Mutating a nanobody against CcmA

The target is the cell shape determination protein CcmA from Sphingomonas: MENIAGIINESVVVDHDTDLGGIVNGNVTVNPGCLLRLGGIVGGDVILQPGARLHMTGILNGRVVHV

The starting nanobody, numbered sequentially along its chain, is: QVQLQESGGGLVMTGGSLRLSCAVSGRTSSLYAMAWFRQAPGKEREFVSGMLLDSGRAYSADSVKDRFTISRDKTKNTVYLQMNSLKPEDTAVYYCAAGSGDYEDGSLSPDGKYYWGQGTQVTVSS

Structure prediction before any mutation:
């Protein structure tokens, strides 16, 4: 499980199971089969590729988009 | 279910201060994060300041980080945004948001009645 605890002011791609406890001021794309645990803040959309999963306990300003 | 109600908005002169309040009710034991967003006329809603409830760590957008402070009164289930040195550019509807984990994998679920407040207008005049 990778951890994102800081502030990222651009869109990111998650290519491992990830615990997002910080802030991404952009979109978060979750690669196929990866789990995103969102406990922090995302300012854009969460984009779920096939088989990607989201466990949301934080704040999402945008939308969850399935590809 | 979680309900959010903002208050404290209004008209203020440049250089003035306001304190916004977000009262949180319902099943608050699952909350992990609280944040303020704002939307000015003709602009997209943008992040202002947020707090991670487990750690108490706070984050603010660069444009406000020296002027706005987010805080929490745990005993009242209330989150505040102290806004100092206000500028006309701060004019917006301010929204409180809460992260609760009520949503399942793959659902887009920001319902203003559950995760977002209705908003409070802040107007800064010269």
């Amino acid at each position: 499980m990778e951890n994102i605890a800081g502030i990222i002011n651009e869109s990111v791609v998650v290519d491992h199971d990830t615990d997002l406890g910080g802030i991404v001021n952009g979109n978060v794309t979750v690669n196929p089969g990866c789990l995103l645990r969102l406990g922090g803040i995302v300012g854009g959309d969460v984009i779920l590729q096939p088989g990607a999963r989201l466990h949301m306990t934080g704040i999402l300003n945008g939308r969850v988009v399935h590809v | 279910q979680v309900q959010l109600q903002e208050s404290g908005g209004g008209l203020v002169m440049t250089g003035g201060s306001l304190r916004l309040s977000c009262a949180v009710s319902g099943r608050t034991s699952s909350l992990y994060a609280m944040a303020w967003f704002r939307q000015a006329p003709g602009k997209e809603r943008e992040f202002v300041s947020g707090m991670l409830l487990d750690s108490g760590r706070a984050y603010s957008a660069d444009s406000v980080k020296d002027r706005f402070t987010i805080s929490r009164d745990k005993t009242k289930n209330t989150v505040y945004l102290q806004m100092n040195s206000l500028k006309p550019e701060d004019t917006a509807v301010y929204y409180c948001a809460a992260g609760s984990g009520d949503y399942e994998d793959g659902s887009l679920s920001p319902d203003g009645k559950y995760y977002w407040g209705q908003g409070t207008q802040v107007t800064v005049s010269s």

Every structure and every effect reported here comes from computational prediction, and none is measured.

Is predicted binding impaired by D111I? Yes, it is impaired relative to the starting design, which serves as the reference. The binder's Asp111, in CDR3, has no steady contact with the target. Isoleucine trades its charge for a branched hydrocarbon, but the mutant cannot be placed with confidence, so contacts do not explain the loss.

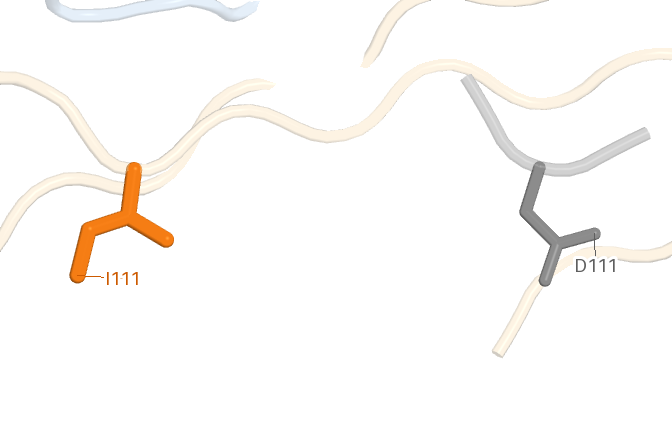
D111I is overlaid on the reference pose, with the old side chain gray, the new one orange, and no target residue (blue in the close-ups) near enough to draw. Here and below, any dashes link polar atoms that lie close in one sampled model; the text goes by what most predictions agree on, which may be fewer bonds.

How does L52H stack up against the reference on predicted binding? Behind it. Leu52, in the binder's CDR2, only grazes the target's Gly21. Histidine offers a ring that can hydrogen bond, but no dependable pose emerges to show it finding a partner.

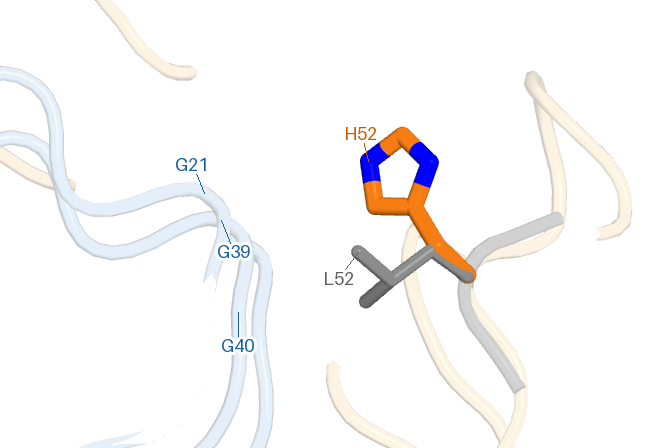
L52H is overlaid on the reference pose with target Gly21, Gly39 and Gly40.

What is the verdict on Y32F? Unfavorable, with weaker binding predicted. The binder's Tyr32, in CDR1, brushes target Gly39 and Thr57. Phenylalanine removes only the hydroxyl, yet the pose becomes uncertain. That group may matter, although no hydrogen bond to the target accounts for it.

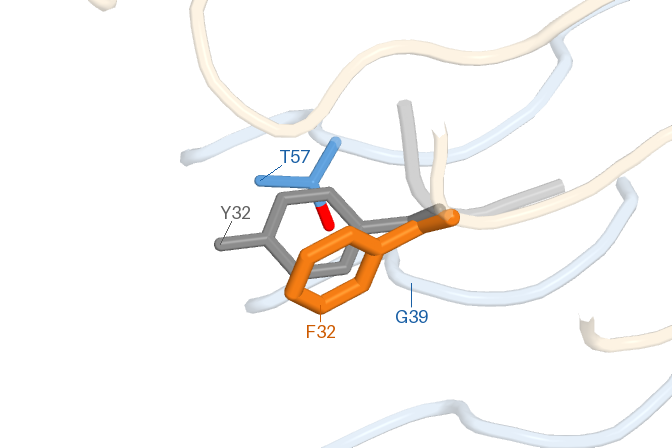
Y32F is shown with target Gly39 and Thr57.

Does G99P strengthen the binder's hold? No, predicted binding stays roughly where it was. The binder's Gly99, in CDR3, lightly touches target Thr57, Gly58 and Ile59, and proline packs against all three. The pose shifts, bringing binder Ala35 onto target Ile59 and binder Phe47 onto target Ile59 and Asn61. However, the binder's Phe37 and Arg45 let go of that asparagine, and its Tyr59 leaves target Ile7. Gains and losses seem to cancel, and the reference stays.

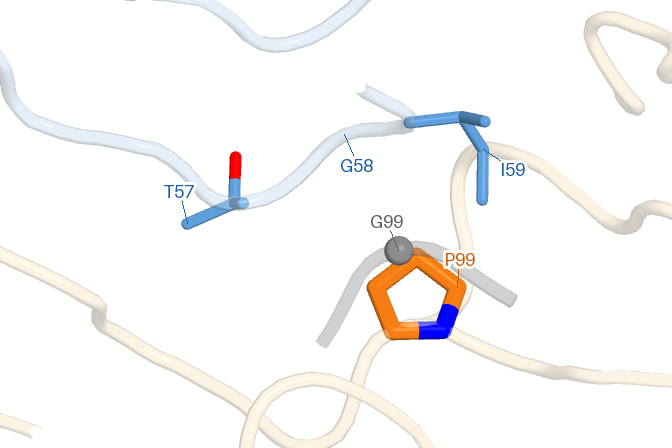
G99P is shown with target Thr57, Gly58 and Ile59.

Should G99A be considered a gain-of-binding mutation? No, it is predicted to lose binding. Just a methyl group is added beside target residues 57 to 59, and the pose is no longer reliable. Since the larger proline is tolerated, size alone cannot be the reason, and backbone shape may contribute.

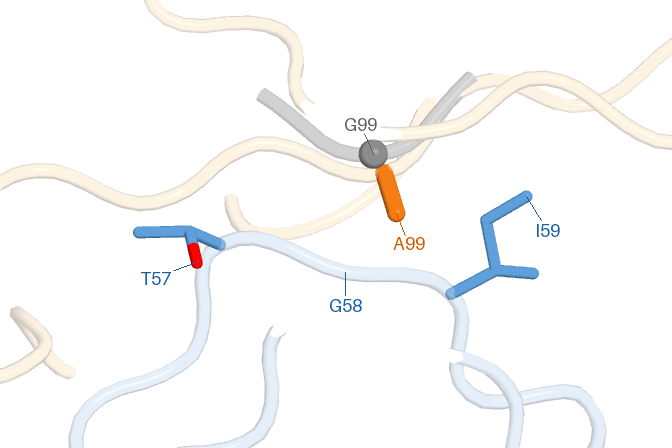
G99A is overlaid on the reference pose with target Thr57, Gly58 and Ile59.

Is the G101N mutant a weaker or stronger partner for the target? Weaker, the prediction suggests. The binder's Gly101, in CDR3, just reaches target Thr57. Asparagine adds an amide and restricts the backbone, perhaps disturbing the loop, but its contacts remain unresolved.

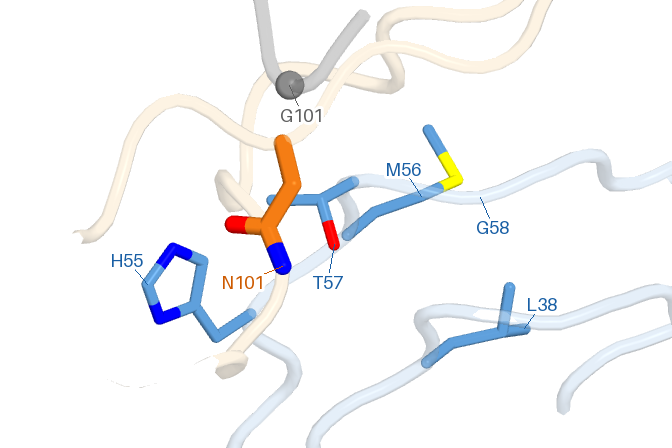
G101N is overlaid on the reference pose near target Met56, Thr57 and Gly58.

Does Y32F+A33L impair binding? Yes, predicted binding is severely impaired. These CDR1 neighbors start with faint contacts, binder Tyr32 with target Gly39 and Thr57, and binder Ala33 with target Ile59. The more hydrophobic pair yields no trustworthy pose. Y32F is already unfavorable, and this result cannot tell us what Leu33 would do without it.

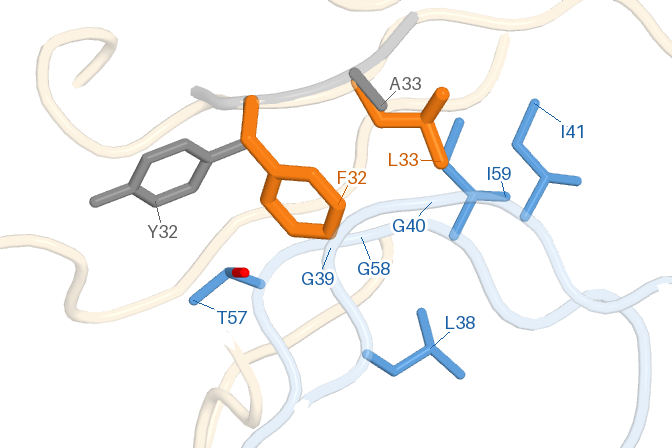
Y32F+A33L is overlaid on the reference pose near target Gly39, Gly40, Ile41, Thr57 and Ile59.

Where does Y103S stand against the reference? Far behind it in predicted binding. The binder's Tyr103 has no lasting target contact, and the serine mutant has no settled pose. The aromatic ring might support CDR3 itself, but the interface contacts offer no explanation.

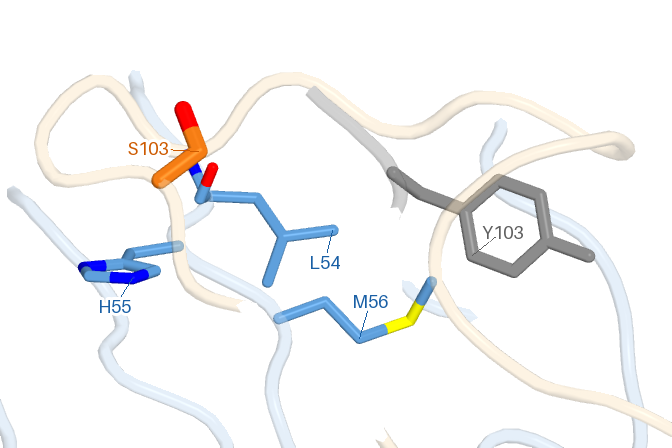
Y103S is overlaid on the reference pose with target Leu54, His55 and Met56.

What is the binding verdict on G99N? Very unfavorable, with much weaker binding expected. A polar amide replaces the binder glycine that skims target residues 57 to 59, and the placement turns doubtful. Like alanine, asparagine may add bulk without the backbone constraint that proline brings.

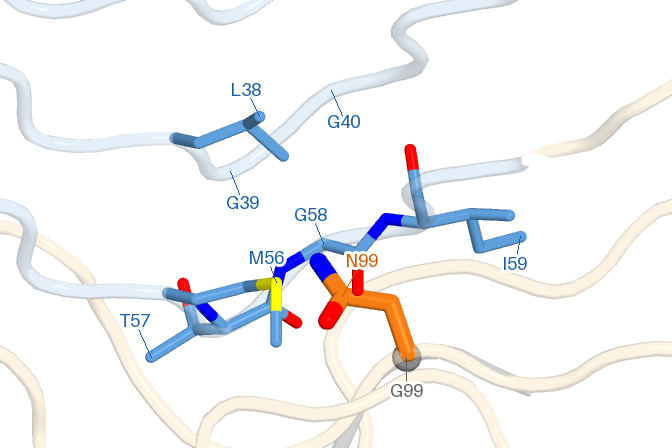
G99N is overlaid on the reference pose near target Thr57, Gly58 and Ile59.

Does Y32E strengthen the hold on the target? No, computed binding gets weaker. Glutamate puts a negative charge where the binder's tyrosine brushes the uncharged target residues Gly39 and Thr57, and no clear pose results. With phenylalanine also losing ground, the position may need ring and hydroxyl together.

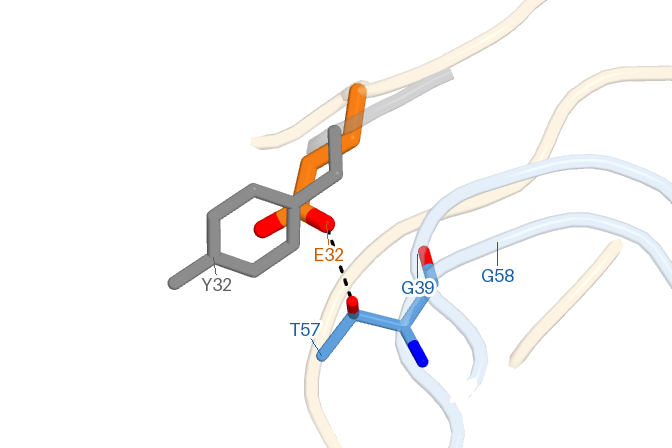
Y32E is shown with target Gly39, Thr57 and Gly58.

Does A33L+L52H count as a gain-of-binding mutant? Yes, it gains predicted binding and becomes the reference. Where binder Ala33 hardly reached target Ile59, Leu33 packs against target Gly40, Ile41, Gly58 and Ile59. Glycines leave room for a neighboring side chain, and isoleucines offer it a greasy surface. Binder His52 turns leucine's glancing contact with target Gly21 into a hydrogen bond to its backbone.

The pose also shifts, setting binder Arg57 against target Ala5 and binder Tyr59 against target Gly22. Both mutations have appeared in losing mutants, so the gain belongs to the pair, perhaps because they suit the same new pose.

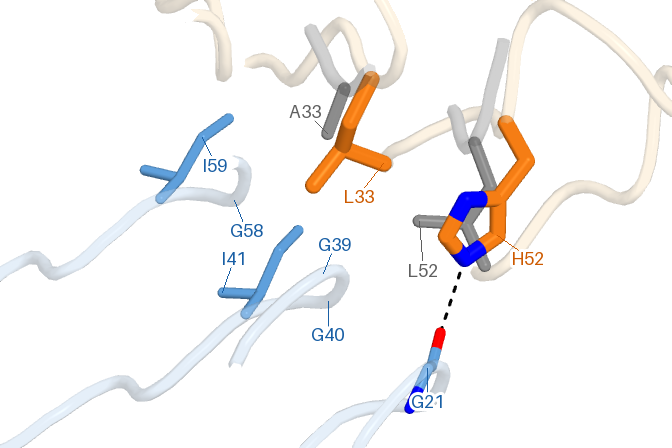
A33L+L52H is shown with target Gly21, Gly40, Ile41, Gly58 and Ile59.

Does Y114N make a weaker or stronger partner? A much stronger one, by prediction, and it is carried forward in the new reference. The binder's Tyr114, in CDR3, has no steady target contact. Asn114 hydrogen bonds to the backbone of target Gly58 and Leu60 and packs on Ile59 between them. Its short amide can both donate and accept hydrogen bonds, which probably suits this exposed backbone. Binder Trp116 gains packing on target Asn61, while binder Arg57 loses its packing on target Ala5.

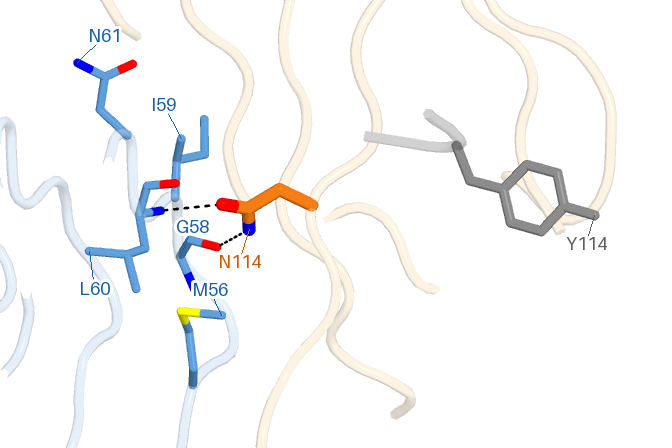
Y114N is shown with target Gly58, Ile59 and Leu60, with the old binder overlaid on the new pose.

Is binding impaired by L108W+N114Y? Yes, heavily, according to the prediction. In the binder's CDR3, Leu108 grazes target His55 and Thr57, whereas Trp108 packs on target Met56. The restored Tyr114 packs on target Met56 and Leu60 but gives up the asparagine's backbone hydrogen bonds. Given the previous result, that reversal could explain the drop, leaving tryptophan's own effect unknown.

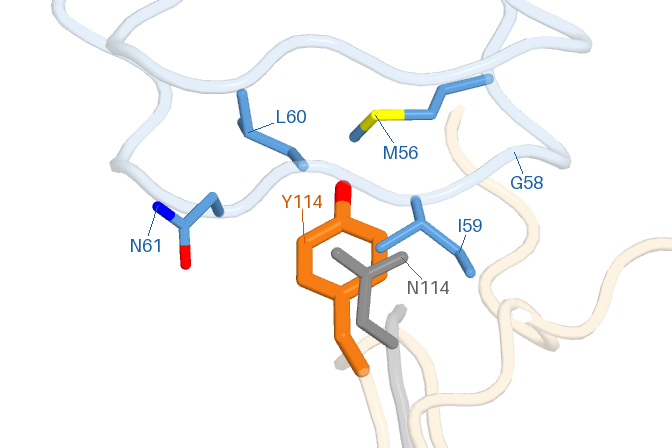
The N114Y mutation is shown with target Met56, Gly58, Ile59 and Leu60.

How does G101W+N114W compare with the reference? It falls far behind in modelled binding. One tryptophan replaces the binder glycine beside target Thr57, and the other removes the amide bonded to target Gly58 and Leu60. The pose is too uncertain to read. Crowding and lost hydrogen bonds are both plausible, and the two mutations cannot be separated.

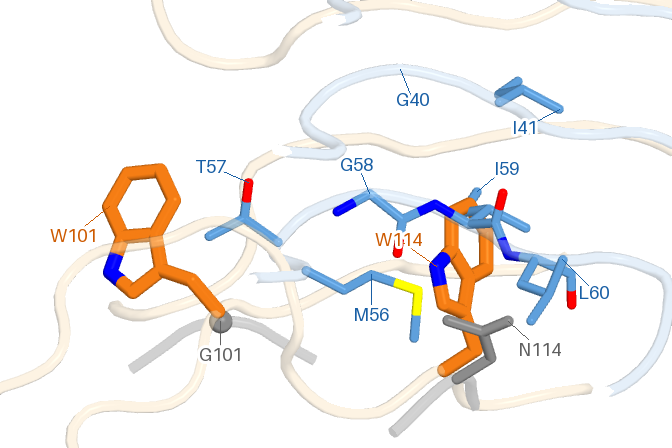
G101W+N114W is overlaid on the reference pose near target residues Met56 through Leu60.

And the verdict on G99F? Strongly unfavorable, with far weaker binding predicted. The binder's Gly99 still lies lightly against target residues 57 to 59, and a phenyl ring there leaves no credible pose. Space is probably tight, and proline, with its compact ring and a shifted pose, remains the only tolerated replacement.

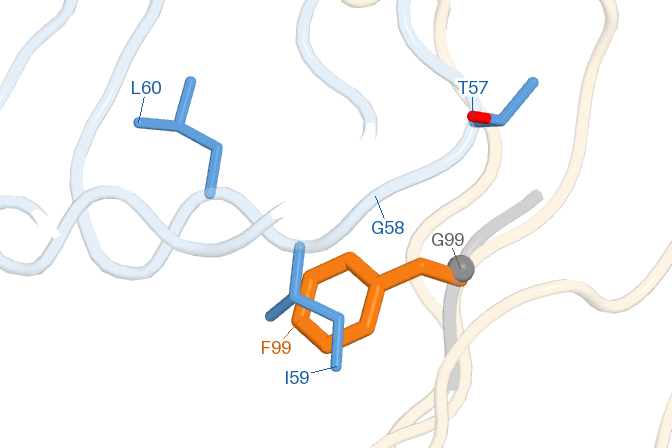
G99F is overlaid on the reference pose with target Thr57, Gly58, Ile59 and Leu60.

Does Y59D tighten the binder's grip? No, binding is predicted to weaken. The binder's Tyr59, in CDR2, hydrogen bonds to the backbone of target Ala5 and packs on target Ile7, Gly22 and Ile23. Aspartate keeps only the Ile23 contact, presumably being too short and polar for this hydrophobic patch. A new backbone hydrogen bond between binder Tyr103 and target Met56 does not make up the difference.

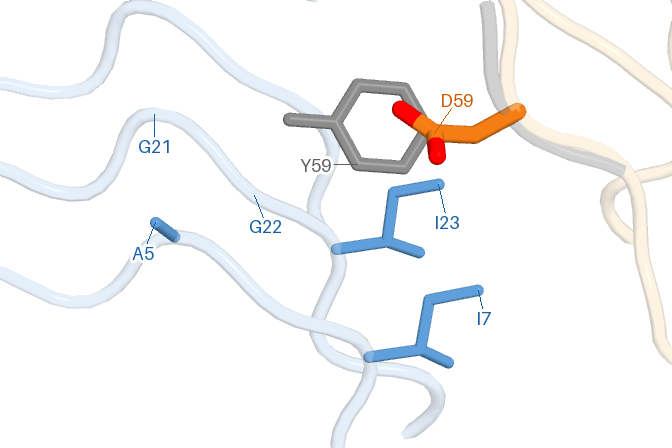
Y59D is shown with target Ala5, Ile7, Gly22 and Ile23.

Should H52L be considered a gain-of-binding mutation? No, it loses a great deal of predicted binding. Leucine cannot replace the hydrogen bond from binder His52 to the backbone of target Gly21, and it makes no steady contact. The binder's Arg57 and Tyr59 also lose their hydrogen bonds to target Ala5, and the tyrosine leaves target Ile7. Histidine, unhelpful alone in the starting design, now appears to anchor CDR2.

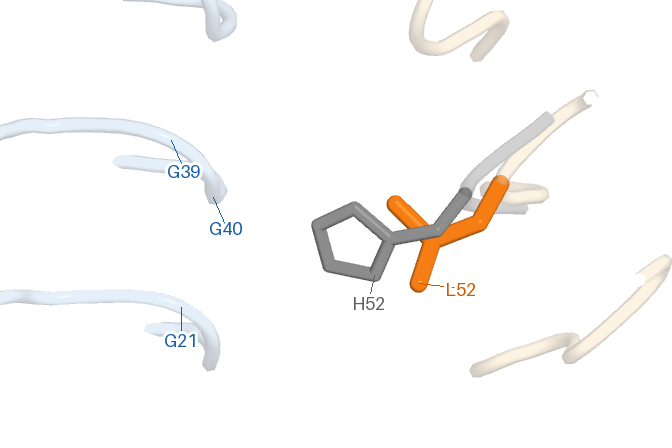
H52L is shown with target Gly21, Gly39 and Gly40.

On the current reference, does D111I give a weaker or stronger partner? A far stronger one, the prediction indicates, and it becomes the reference. Binder Asp111 still has no steady contact, but Ile111 packs on Leu54 and Met56, hydrophobic residues of a target strand. Binder Pro110 gains packing on target His55, and binder Tyr59 on target Ala5 and Gly6. This same mutation hurt the starting design, so the intervening changes have probably positioned CDR3 where isoleucine can be useful.

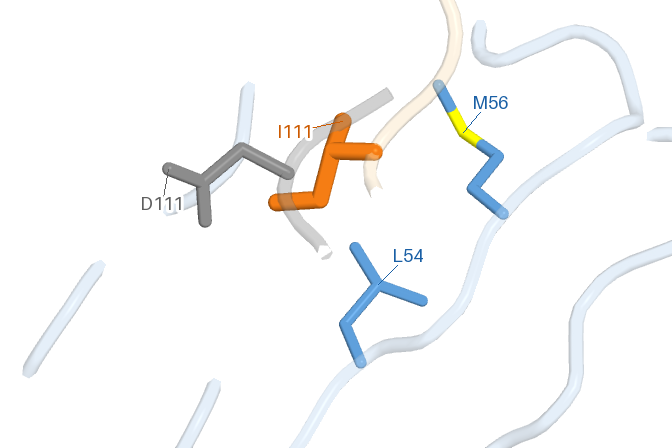
D111I is shown with target Leu54 and Met56.

With Ile111 in place, is binding impaired by Y59D? Yes, predicted binding is again impaired. The binder's tyrosine now packs on target Ala5, Gly6, Ile7, Gly22 and Ile23 and hydrogen bonds to the Ala5 backbone. Aspartate retains only Ile23, so the improved CDR3 apparently does not make this ring dispensable.

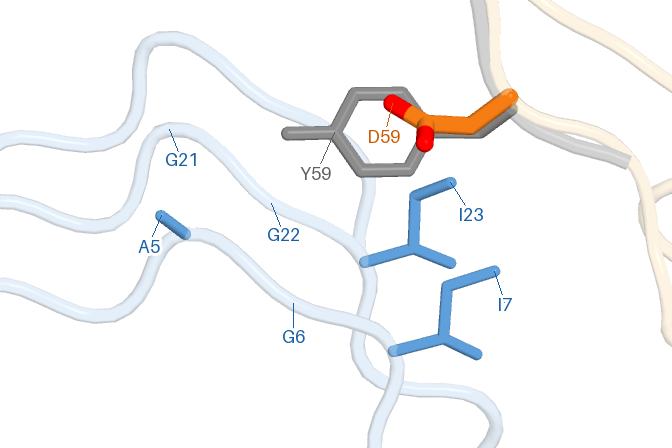
Y59D is shown with target Ala5, Gly6, Ile7, Gly22 and Ile23.

The best design overall is A33L+L52H+D111I+Y114N, with a confidently modelled interface and far better predicted binding than the start: QVQLQESGGGLVMTGGSLRLSCAVSGRTSSLYLMAWFRQAPGKEREFVSGMHLDSGRAYSADSVKDRFTISRDKTKNTVYLQMNSLKPEDTAVYYCAAGSGDYEDGSLSPIGKNYWGQGTQVTVSS

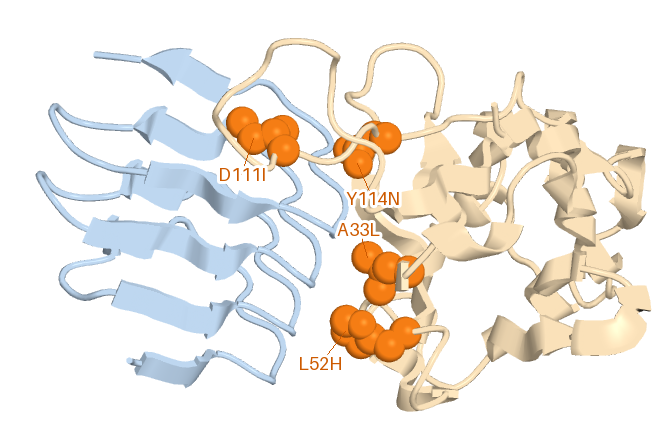
The final complex shows the target in pale blue, the binder in pale orange and the mutated side chains as orange spheres.

What, then, does this target want from a binder? The predictions favor hydrophobic side chains over its exposed isoleucines. Binder Leu33 and framework Phe37 cover target Ile41 and Ile59, binder Ala97 and Trp116 add to the packing on Ile59, and binder Phe47 meets target Ile23 and Ile41. Tyrosine at binder position 59 spans the patch around target Ile7 and Ile23. Once the rest is in place, isoleucine at binder position 111 suits target Leu54 and Met56.

They also favor hydrogen bonds to the target's backbone, from binder His52 to Gly21, binder Asn114 to Gly58 and Leu60, and binder Arg57 and Tyr59 to Ala5. The binder's own backbone joins in, with Ser100 pairing with target Thr57, and Pro110 and Gly112 with target Met56. From the framework, Arg45 and Asp62 hydrogen bond to target Asn61 and Asn9, respectively.

On the binder, the predictions argue for keeping Tyr32, Tyr103, Gly99 and Gly101 despite their sparse contacts, with proline at 99 merely neutral. They discourage aromatic rings at 114, aspartate at 59 and a return to leucine at 52. Finally, they favor judging each mutation in context, since His52 and Ile111 each weaken predicted binding in the starting design and strongly support it later.